# Fitting a minibinder to a DUF4376 domain-containing protein

How does a small protein grip a surface that is partly oily and partly polar? This site on a DUF4376 domain-containing protein mixes strand backbone, hydrophobic side chains and charged groups. A binder has to cover nonpolar surface without crowding it, and find partners for the polar groups it takes away from water.

The target sequence: MTQRYKIQNENTKEVLIAIGEDIEWFEAMGYTEVGEVEQAYDGRYYVAGYEPEIPDEELEARHLAEAKRERAEQVGAILVEVDGMVFDGGERAQTRMGNAIRAAEISGLSSFDWVLANDEVATVTLEQLKEAFAKSVGTMCELWPRPYERA

The starting minibinder, 91 residues long: GKYYIEASILKKGKKGKRKKPTFSKKDIKKLKKYGAINPKVVFIEKNEDEDGDEYYEYQYIIELDKNPDSEEDRKKLKKVVKLLFEIMRNQ

Structure prediction before any mutation:
């Protein structure tokens, strides 16, 4: 009858599985059966109560990565309102606004057709686009440092 | 064979970067010196944790050609087990 046994490293308390027919085989090797086993942060299994603690560096890295993910979602969802119109204000939208503003100042254009957050096309003035851009950048400035602020 | 050692390890994915655990050629030679057969690492499954991070379960598998029935063969098996722990620790 094939049997499965948990075998520990007595020094590290790490656990592996040995598979064979006879309990006498394992006892002859000097291994003792282990009880409860827990998985540690490193993906390895240890005798319960002996798993190594997650290093502060790893914990800080995990927290930062999560906070950056949250920031990316919030930045991507930026919406700003100018004169009853709602603009997309995320990074891609900010790039388009900045380019359009710069081009208009060079060429002397004072108004443009623009696609709003609700997918409607509106004629917007240069001043309205500048305000939408300024509001979008302002919101992003509030969000950008958040992952680095106190946990 | 019907005698083998298996040991599971989870590897967490980081920024789309993954390092598959392996047996090196040097480690394979050492294991075979002690009577191990066909040491390999197999992929078991992919899972996600609560934060959406991916992790991958791998299994080290080392076969044995027979039940070690002499004290000398059992000493060799203990060396295989010890070496497997060392290999896993270095991953």
């Amino acid at each position: 009858m094939t049997q499965r046994y948990k075998i520990q490293n007595e020094n590290t308390k790490e656990v592996l599985i040995a598979i064979g027919e006879d309990i006498e085989w394992f006892e002859a090797m000097g291994y003792t059966e282990v009880g409860e086993v827990e998985q540690a942060y490193d993906g390895r299994y240890y005798v319960a109560g002996y798993e190594p603690e997650i290093p502060d560096e790893e914990l800080e890295a995990r927290h930062l990565a999560e906070a950056k993910r949250e920031r990316a979602e919030q930045v991507g969802a930026i919406l700003v309102e100018v004169d009853g119109m709602v603009f997309d204000g995320g990074e891609r939208a900010q790039t388009r606004m900045g380019n359009a503003i710069r081009a208009a100042e060079i060429s002397g254009l004072s108004s443009f057709d623009w696609v709003l957050a609700n997918d409607e096309v509106a004629t917007v003035t240069l001043e309205q686009l500048k305000e939408a851009f300024a509001k979008s950048v302002g919101t992003m400035c509030e969000l950008w440092p958040r992952p680095y602020e106190r946990a | 064979g019907k005698y083998y050692i298996e040991a599971s390890i989870l590897k967490k994915g980081k920024k789309g970067k993954r390092k598959k655990p392996t047996f090196s050629k040097k480690d394979i030679k050492k294991l075979k010196k002690y009577g191990a057969i066909n040491p390999k690492v197999v992929f078991i499954e992919k899972n996600e944790d609560e934060d959406g991070d991916e992790y991958y379960e791998y299994q080290y598998i080392i076969e044995l050609d027979k039940n070690p029935d002499s004290e000398e063969d059992r000493k060799k098996l203990k060396k295989v087990v010890k070496l497997l722990f060392e290999i896993m620790r270095n991953q």

Every gain, loss or tie described here is a computed estimate rather than a measurement, as is every structure. Each candidate is made by editing the current lead, the best binder so far, and is compared with it.

## 1. Position 74

Problem: R74, in the binder's second helix, rests against the target's A28. What follows from R to Y at position 74?

Solution: The predicted effect is neutral, and the starting design remains the current lead. The tyrosine reaches target W25 and M29 as well as A28, but binder I5 loses target L16 and binder L64 loses target W25. The gains and losses may cancel.

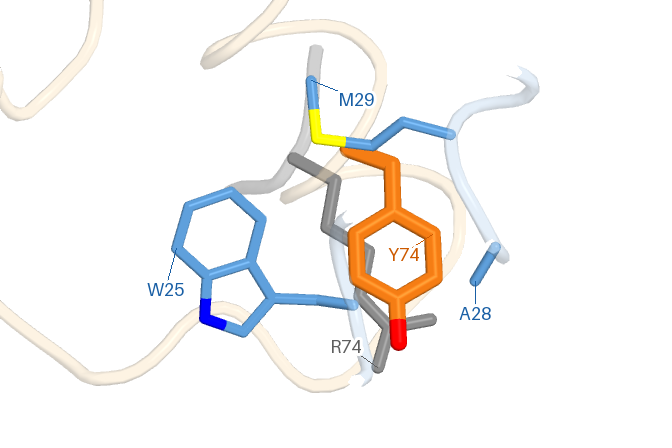
R to Y at position 74, with the old side chain gray, the new one orange, and target W25, A28 and M29 blue. Each close-up shows one of several predicted models, with close polar atoms joined by dashes; the discussion ignores those that don't recur across predictions.

## 2. Position 10

Problem: L10, on the binder's first strand, lies against target Q39 and G43 and shares a backbone hydrogen bond with G43. How does L to S at position 10 fare?

Solution: This candidate comes out ahead in the prediction and becomes the current lead. Serine keeps the backbone bond and adds a hydrogen bond to Q39, while binder E57 gains one to target Y45. A small hydroxyl side chain probably suits the glutamine's polar amide better than leucine does.

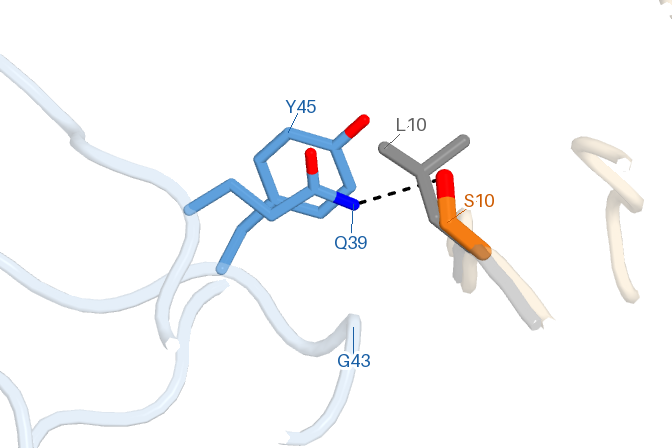
L to S at position 10, beside target Q39, G43 and Y45.

## 3. Position 7

Problem: A7, on the same binder strand, only grazes target L16. What does A to L at position 7 do?

Solution: The predicted effect is strongly negative, so alanine stays. The binder can no longer be placed reliably, leaving no contacts to inspect. Perhaps the space here fits a methyl group and little more.

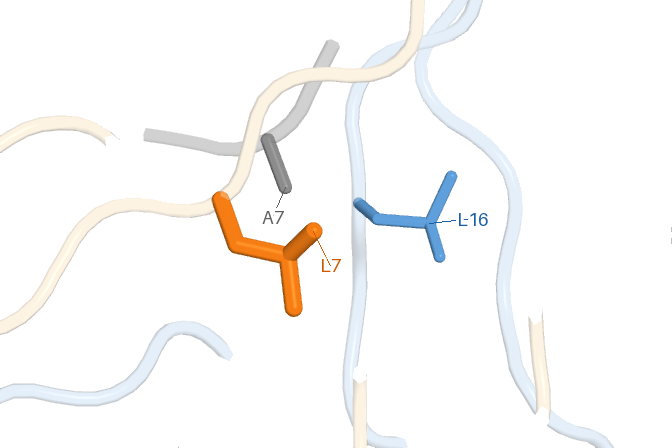
A to L at position 7, with target L16.

## 4. Position 85

Problem: F85, in the binder's second helix, sits among target Q8, N9, E14, V15 and L16. What is the effect of F to Y at position 85?

Solution: The candidate falls far behind in the prediction and is dropped. No trustworthy bound arrangement emerges. Tyrosine adds only a hydroxyl, which may lack room or be buried without a partner.

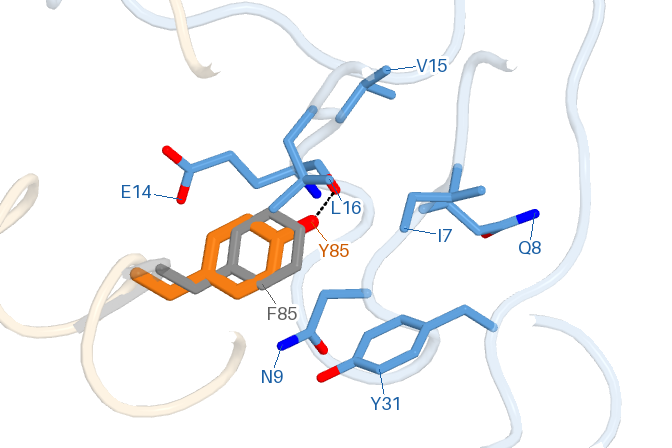
F to Y at position 85, among target I7, Q8, N9, E14, V15, L16 and Y31.

## 5. Position 85

Problem: Binder F85 presents a rigid ring to the target strands carrying N9 and L16. What happens with a flexible side chain, through F to M at position 85?

Solution: The predicted effect is large and negative, and phenylalanine is retained. Again the binder's placement is uncertain. Being hydrophobic seems insufficient here, and the ring's broad, flat shape probably matters.

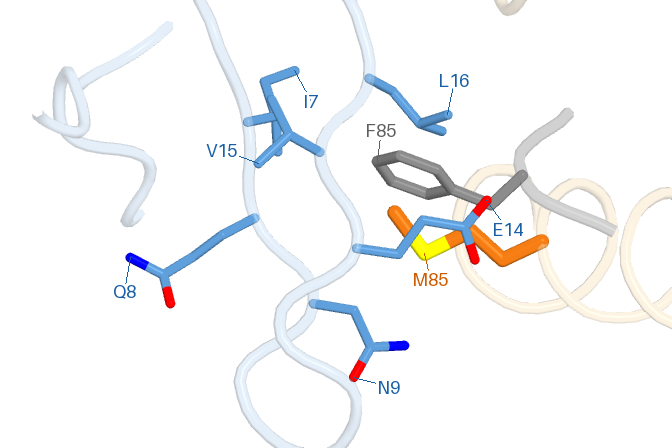
F to M at position 85, with target I7, Q8, N9, E14, V15 and L16.

## 6. Positions 8 and 77

Problem: The binder's strand residue S8 touches target Y45, and its helix residue L77 touches target W25 and M29. What comes of combining S to T at position 8 with L to F at position 77?

Solution: Together they come out ahead in the prediction, and both enter the current lead. T8 still touches Y45, while F77 keeps W25 and M29 and adds target I7 and Y31. Binder V81 and S10 now pack against target I7 and G43 respectively, though binder E57 loses its bond to Y45. The larger ring plausibly fills a hydrophobic hollow, but this candidate alone cannot divide the credit.

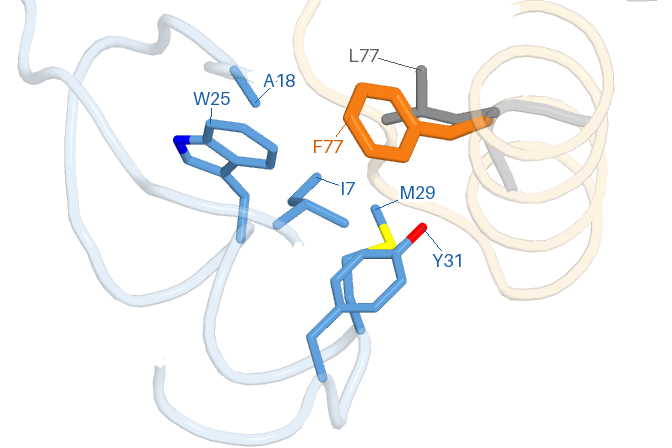
L to F at position 77, near target I7, A18, W25, M29 and Y31.

## 7. Position 85

Problem: Binder F85 now touches target I7 along with its earlier neighbours. Where does F to H at position 85 leave the design?

Solution: It comes out behind in the prediction and is set aside. Histidine keeps contact only with target N9 and L16. Its flat ring may preserve some of the fit, while being too small and polar to replace phenylalanine.

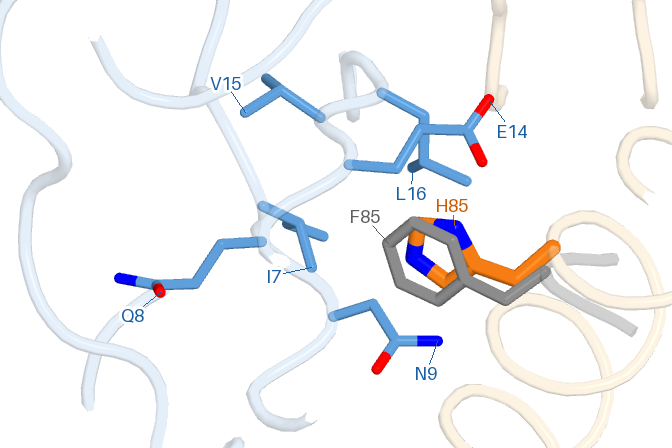
F to H at position 85, amid target I7, Q8, N9, E14, V15 and L16.

## 8. Position 77

Problem: Binder F77 nestles against target I7, W25, M29 and Y31. With binder T8 left in place, what does F to L at position 77 do?

Solution: The predicted effect is sharply negative, so F77 stays. Leucine reaches only W25 and M29. Among other shifts, binder V81 picks up target Y31 and binder P68 loses target M29. This reversal isolates position 77 and suggests that the ring's wider reach drove the gain from the paired edits.

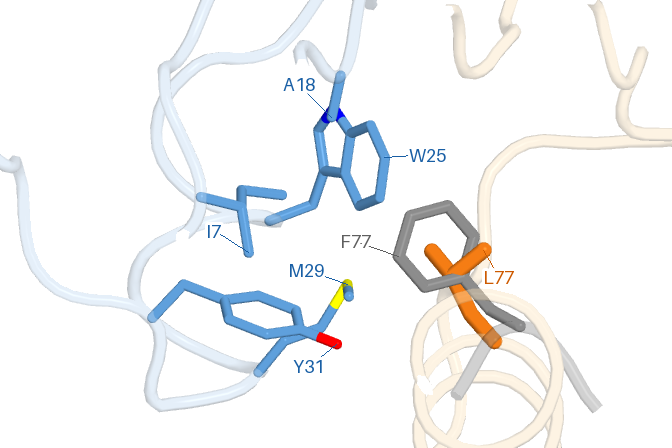
F to L at position 77, with target I7, A18, W25, M29 and Y31.

## 9. Position 78

Problem: K78, next along the binder's helix, leans on target M29 and hydrogen bonds to its backbone. How does K to H at position 78 compare?

Solution: The prediction puts the two level, and lysine is kept. Histidine still touches M29 without the hydrogen bond, and binder S10 loses its packing against target G43. The bond may be worth little because water can serve the same role.

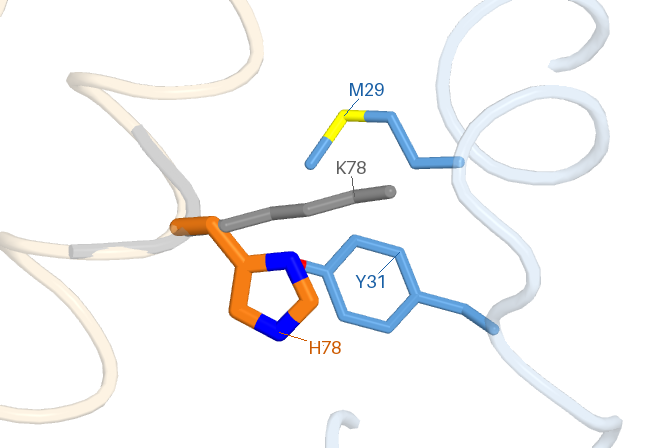
K to H at position 78, beside target M29 and Y31.

## 10. Position 6

Problem: The binder's strand residue E6 forms a salt bridge with target R4, pairs with the backbone of target I17, and touches I17 and I19. What results from E to I at position 6?

Solution: There is essentially no predicted change, and the current lead stands. Isoleucine keeps the backbone hydrogen bond and the I19 contact, but gives up the salt bridge and the packing against I17. Strand pairing may matter more here than charge.

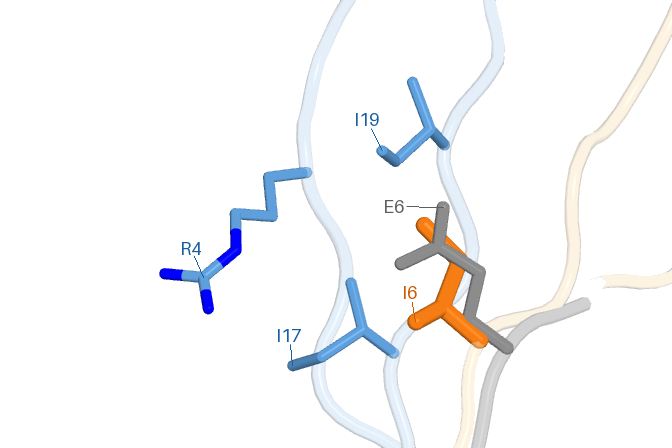
E to I at position 6, with target R4, I17 and I19.

## 11. Position 6

Problem: Binder E6 again starts beside target R4, I17 and I19. Leucine branches farther from the backbone than isoleucine, so what should we expect of E to L at position 6?

Solution: This candidate also ties in the prediction and is not adopted. The I17 backbone bond and the I19 contact persist without the salt bridge, and among small shifts elsewhere binder F77 reaches target F26. The position seems indifferent to where the side chain branches.

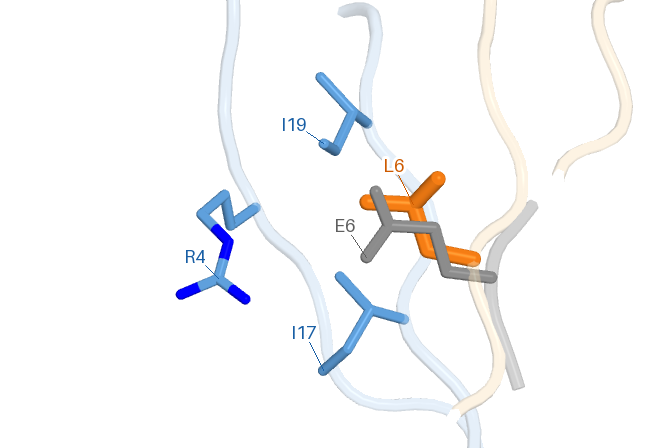
E to L at position 6, alongside target R4, I17 and I19.

## 12. Position 84

Problem: L84, in the binder's second helix, presses against target L16. What does L to K at position 84 bring?

Solution: The design lands far behind in the prediction, and leucine remains. No dependable complex is obtained. A likely cause is the cost of putting a charged amine into the hydrophobic cluster that binder I5, L84 and F85 form around target L16.

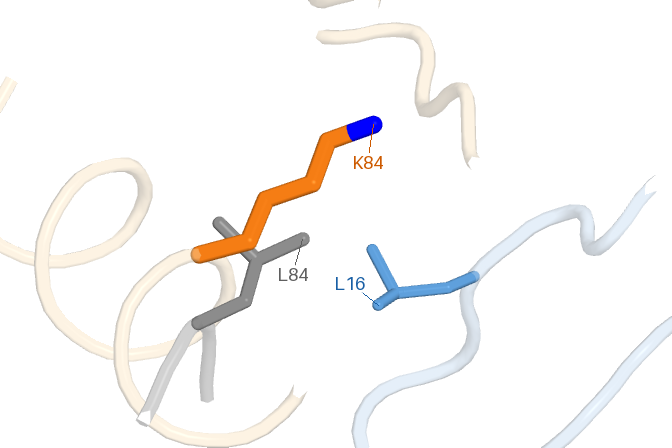
L to K at position 84, next to target L16.

## 13. Position 6

Problem: Binder E6 lies along target I17 and I19 and offers a negative charge to target R4. What happens when E to R at position 6 reverses that charge?

Solution: The predicted effect is neutral, and glutamate stays. Arginine loses the salt bridge but retains the I17 backbone bond and the I19 contact. Since acidic, hydrophobic and basic residues fare alike, the backbone probably does most of the work.

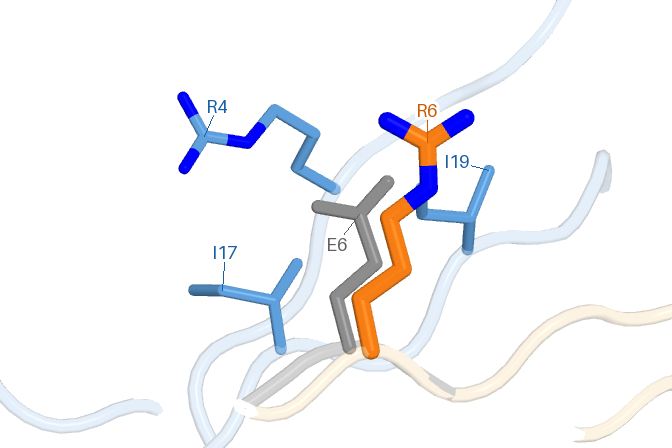
E to R at position 6, near target R4, I17 and I19.

## 14. Position 10

Problem: In the model of the current lead, binder S10 simply rests on target G43, without its earlier hydrogen bonds. How does S to T at position 10 turn out?

Solution: The predicted effect is positive, making this candidate the current lead. Threonine hydrogen bonds to target Q39 and pairs with the backbone of G43. A close approach between the positive charges of binder K12 and target R62 also disappears. Threonine favors strand geometry, so it may hold both hydroxyl and backbone in position.

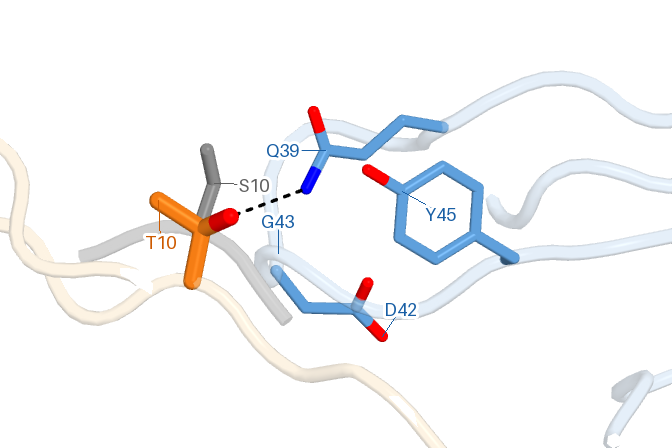
S to T at position 10, with target Q39, D42, G43 and Y45.

## 15. Positions 3 and 51

Problem: In the binder's loops, Y3 touches target G20 and W25, while D51 lies against target R69 in a salt bridge. What follows from Y to I at position 3 together with D to E at position 51?

Solution: The pair comes out even in the prediction, and neither edit is kept. I3 touches only W25. E51 preserves the salt bridge but sits near the like charge of target E66, and binder Y4 and E6 lose some packing. The retained contacts may suffice, although opposing effects could be hidden.

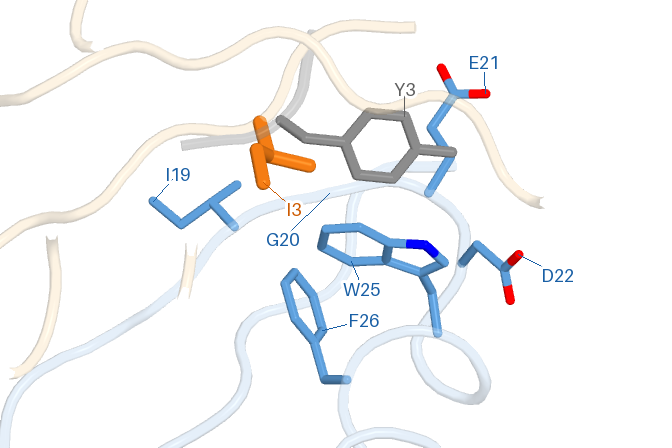
Y to I at position 3, with target I19, G20, E21, D22, W25 and F26.

## 16. Position 9

Problem: I9, on the binder's first strand, lies against target R44. What is the effect of I to M at position 9?

Solution: Methionine comes out behind in the prediction, so isoleucine stays. The new side chain still touches R44, and the contacts do not explain the loss. Possibly isoleucine's branching near the backbone steadies the strand.

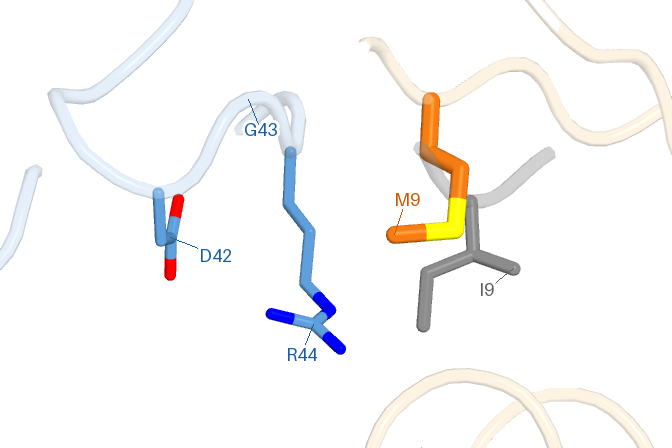
I to M at position 9, beside target D42, G43 and R44.

## 17. Position 3

Problem: Binder Y3 meets target G20 and W25. What does Y to I at position 3 do on its own?

Solution: The prediction hardly moves, and tyrosine is retained. Isoleucine keeps W25 but not G20, while binder Y4 and P68 lose their packing against target I19 and M29 respectively. An aromatic ring appears unnecessary at this end of the chain.

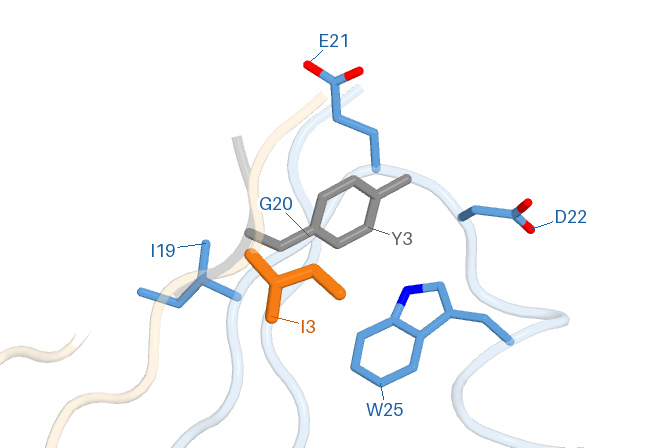
Y to I at position 3, near target I19, G20, E21, D22 and W25.

## 18. Position 9

Problem: Binder I9 offers target R44 a branched aliphatic surface. What happens with an aromatic one, through I to F at position 9?

Solution: The predicted effect is negative, and the edit is discarded. Phenylalanine only brushes target D42, G43 and R44. Binder T10 loses its bond to target Q39 and shifts its backbone pairing from G43 to D42, and binder D51 loses its salt bridge to target R69. Like methionine, phenylalanine lacks isoleucine's early branch, which may help keep this strand aligned.

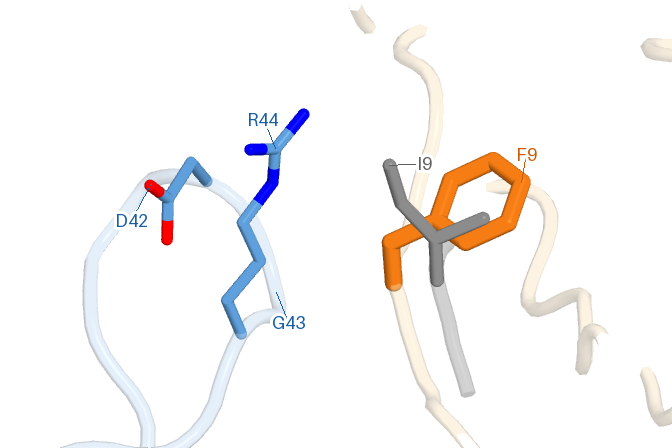
I to F at position 9, with target D42, G43 and R44.

## The resulting design

The best design overall is candidate 14, which comes out far ahead of the start in the prediction. It carries S to T at position 8, L to T at position 10 (by way of serine), and L to F at position 77. Its interface is modelled with confidence.

Its sequence: GKYYIEATITKKGKKGKRKKPTFSKKDIKKLKKYGAINPKVVFIEKNEDEDGDEYYEYQYIIELDKNPDSEEDRKKFKKVVKLLFEIMRNQ

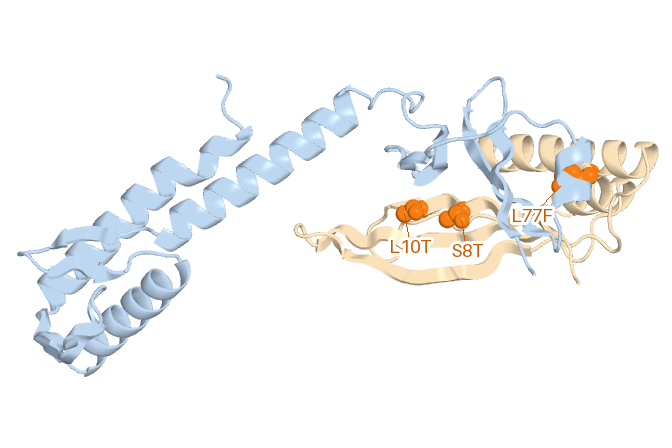
The whole final complex, with the target pale blue, the binder pale orange, and side chains that differ from the start as orange spheres.

## What this target wants

The predictions favor a binder that lays a strand along the target's backbone and covers the neighbouring hydrophobic surface with a helix. On that helix they favor phenylalanine at position 77, reaching target I7, W25, M29 and Y31, and phenylalanine at position 85, against the strands bearing target I7 and L16. Position 84 does far better with leucine than with charged lysine.

On the binder's strand, positions 4, 6 and 10 make backbone hydrogen bonds to target I19, I17 and G43. The preferred side chains are a small alanine at 7, a branched isoleucine at 9, and a hydroxyl at 10 to meet target Q39, with threonine the best of those tried. T8 is carried along without evidence of a benefit of its own. Binder positions 3, 6, 74 and 78 tolerate the replacements tried, even when a salt bridge or hydrogen bond is lost.

The changes to avoid, according to the predictions, are leucine's bulk at 7, methionine or phenylalanine at 9, shrinking 77 to leucine, a positive charge at 84, and tyrosine, methionine or histidine at 85.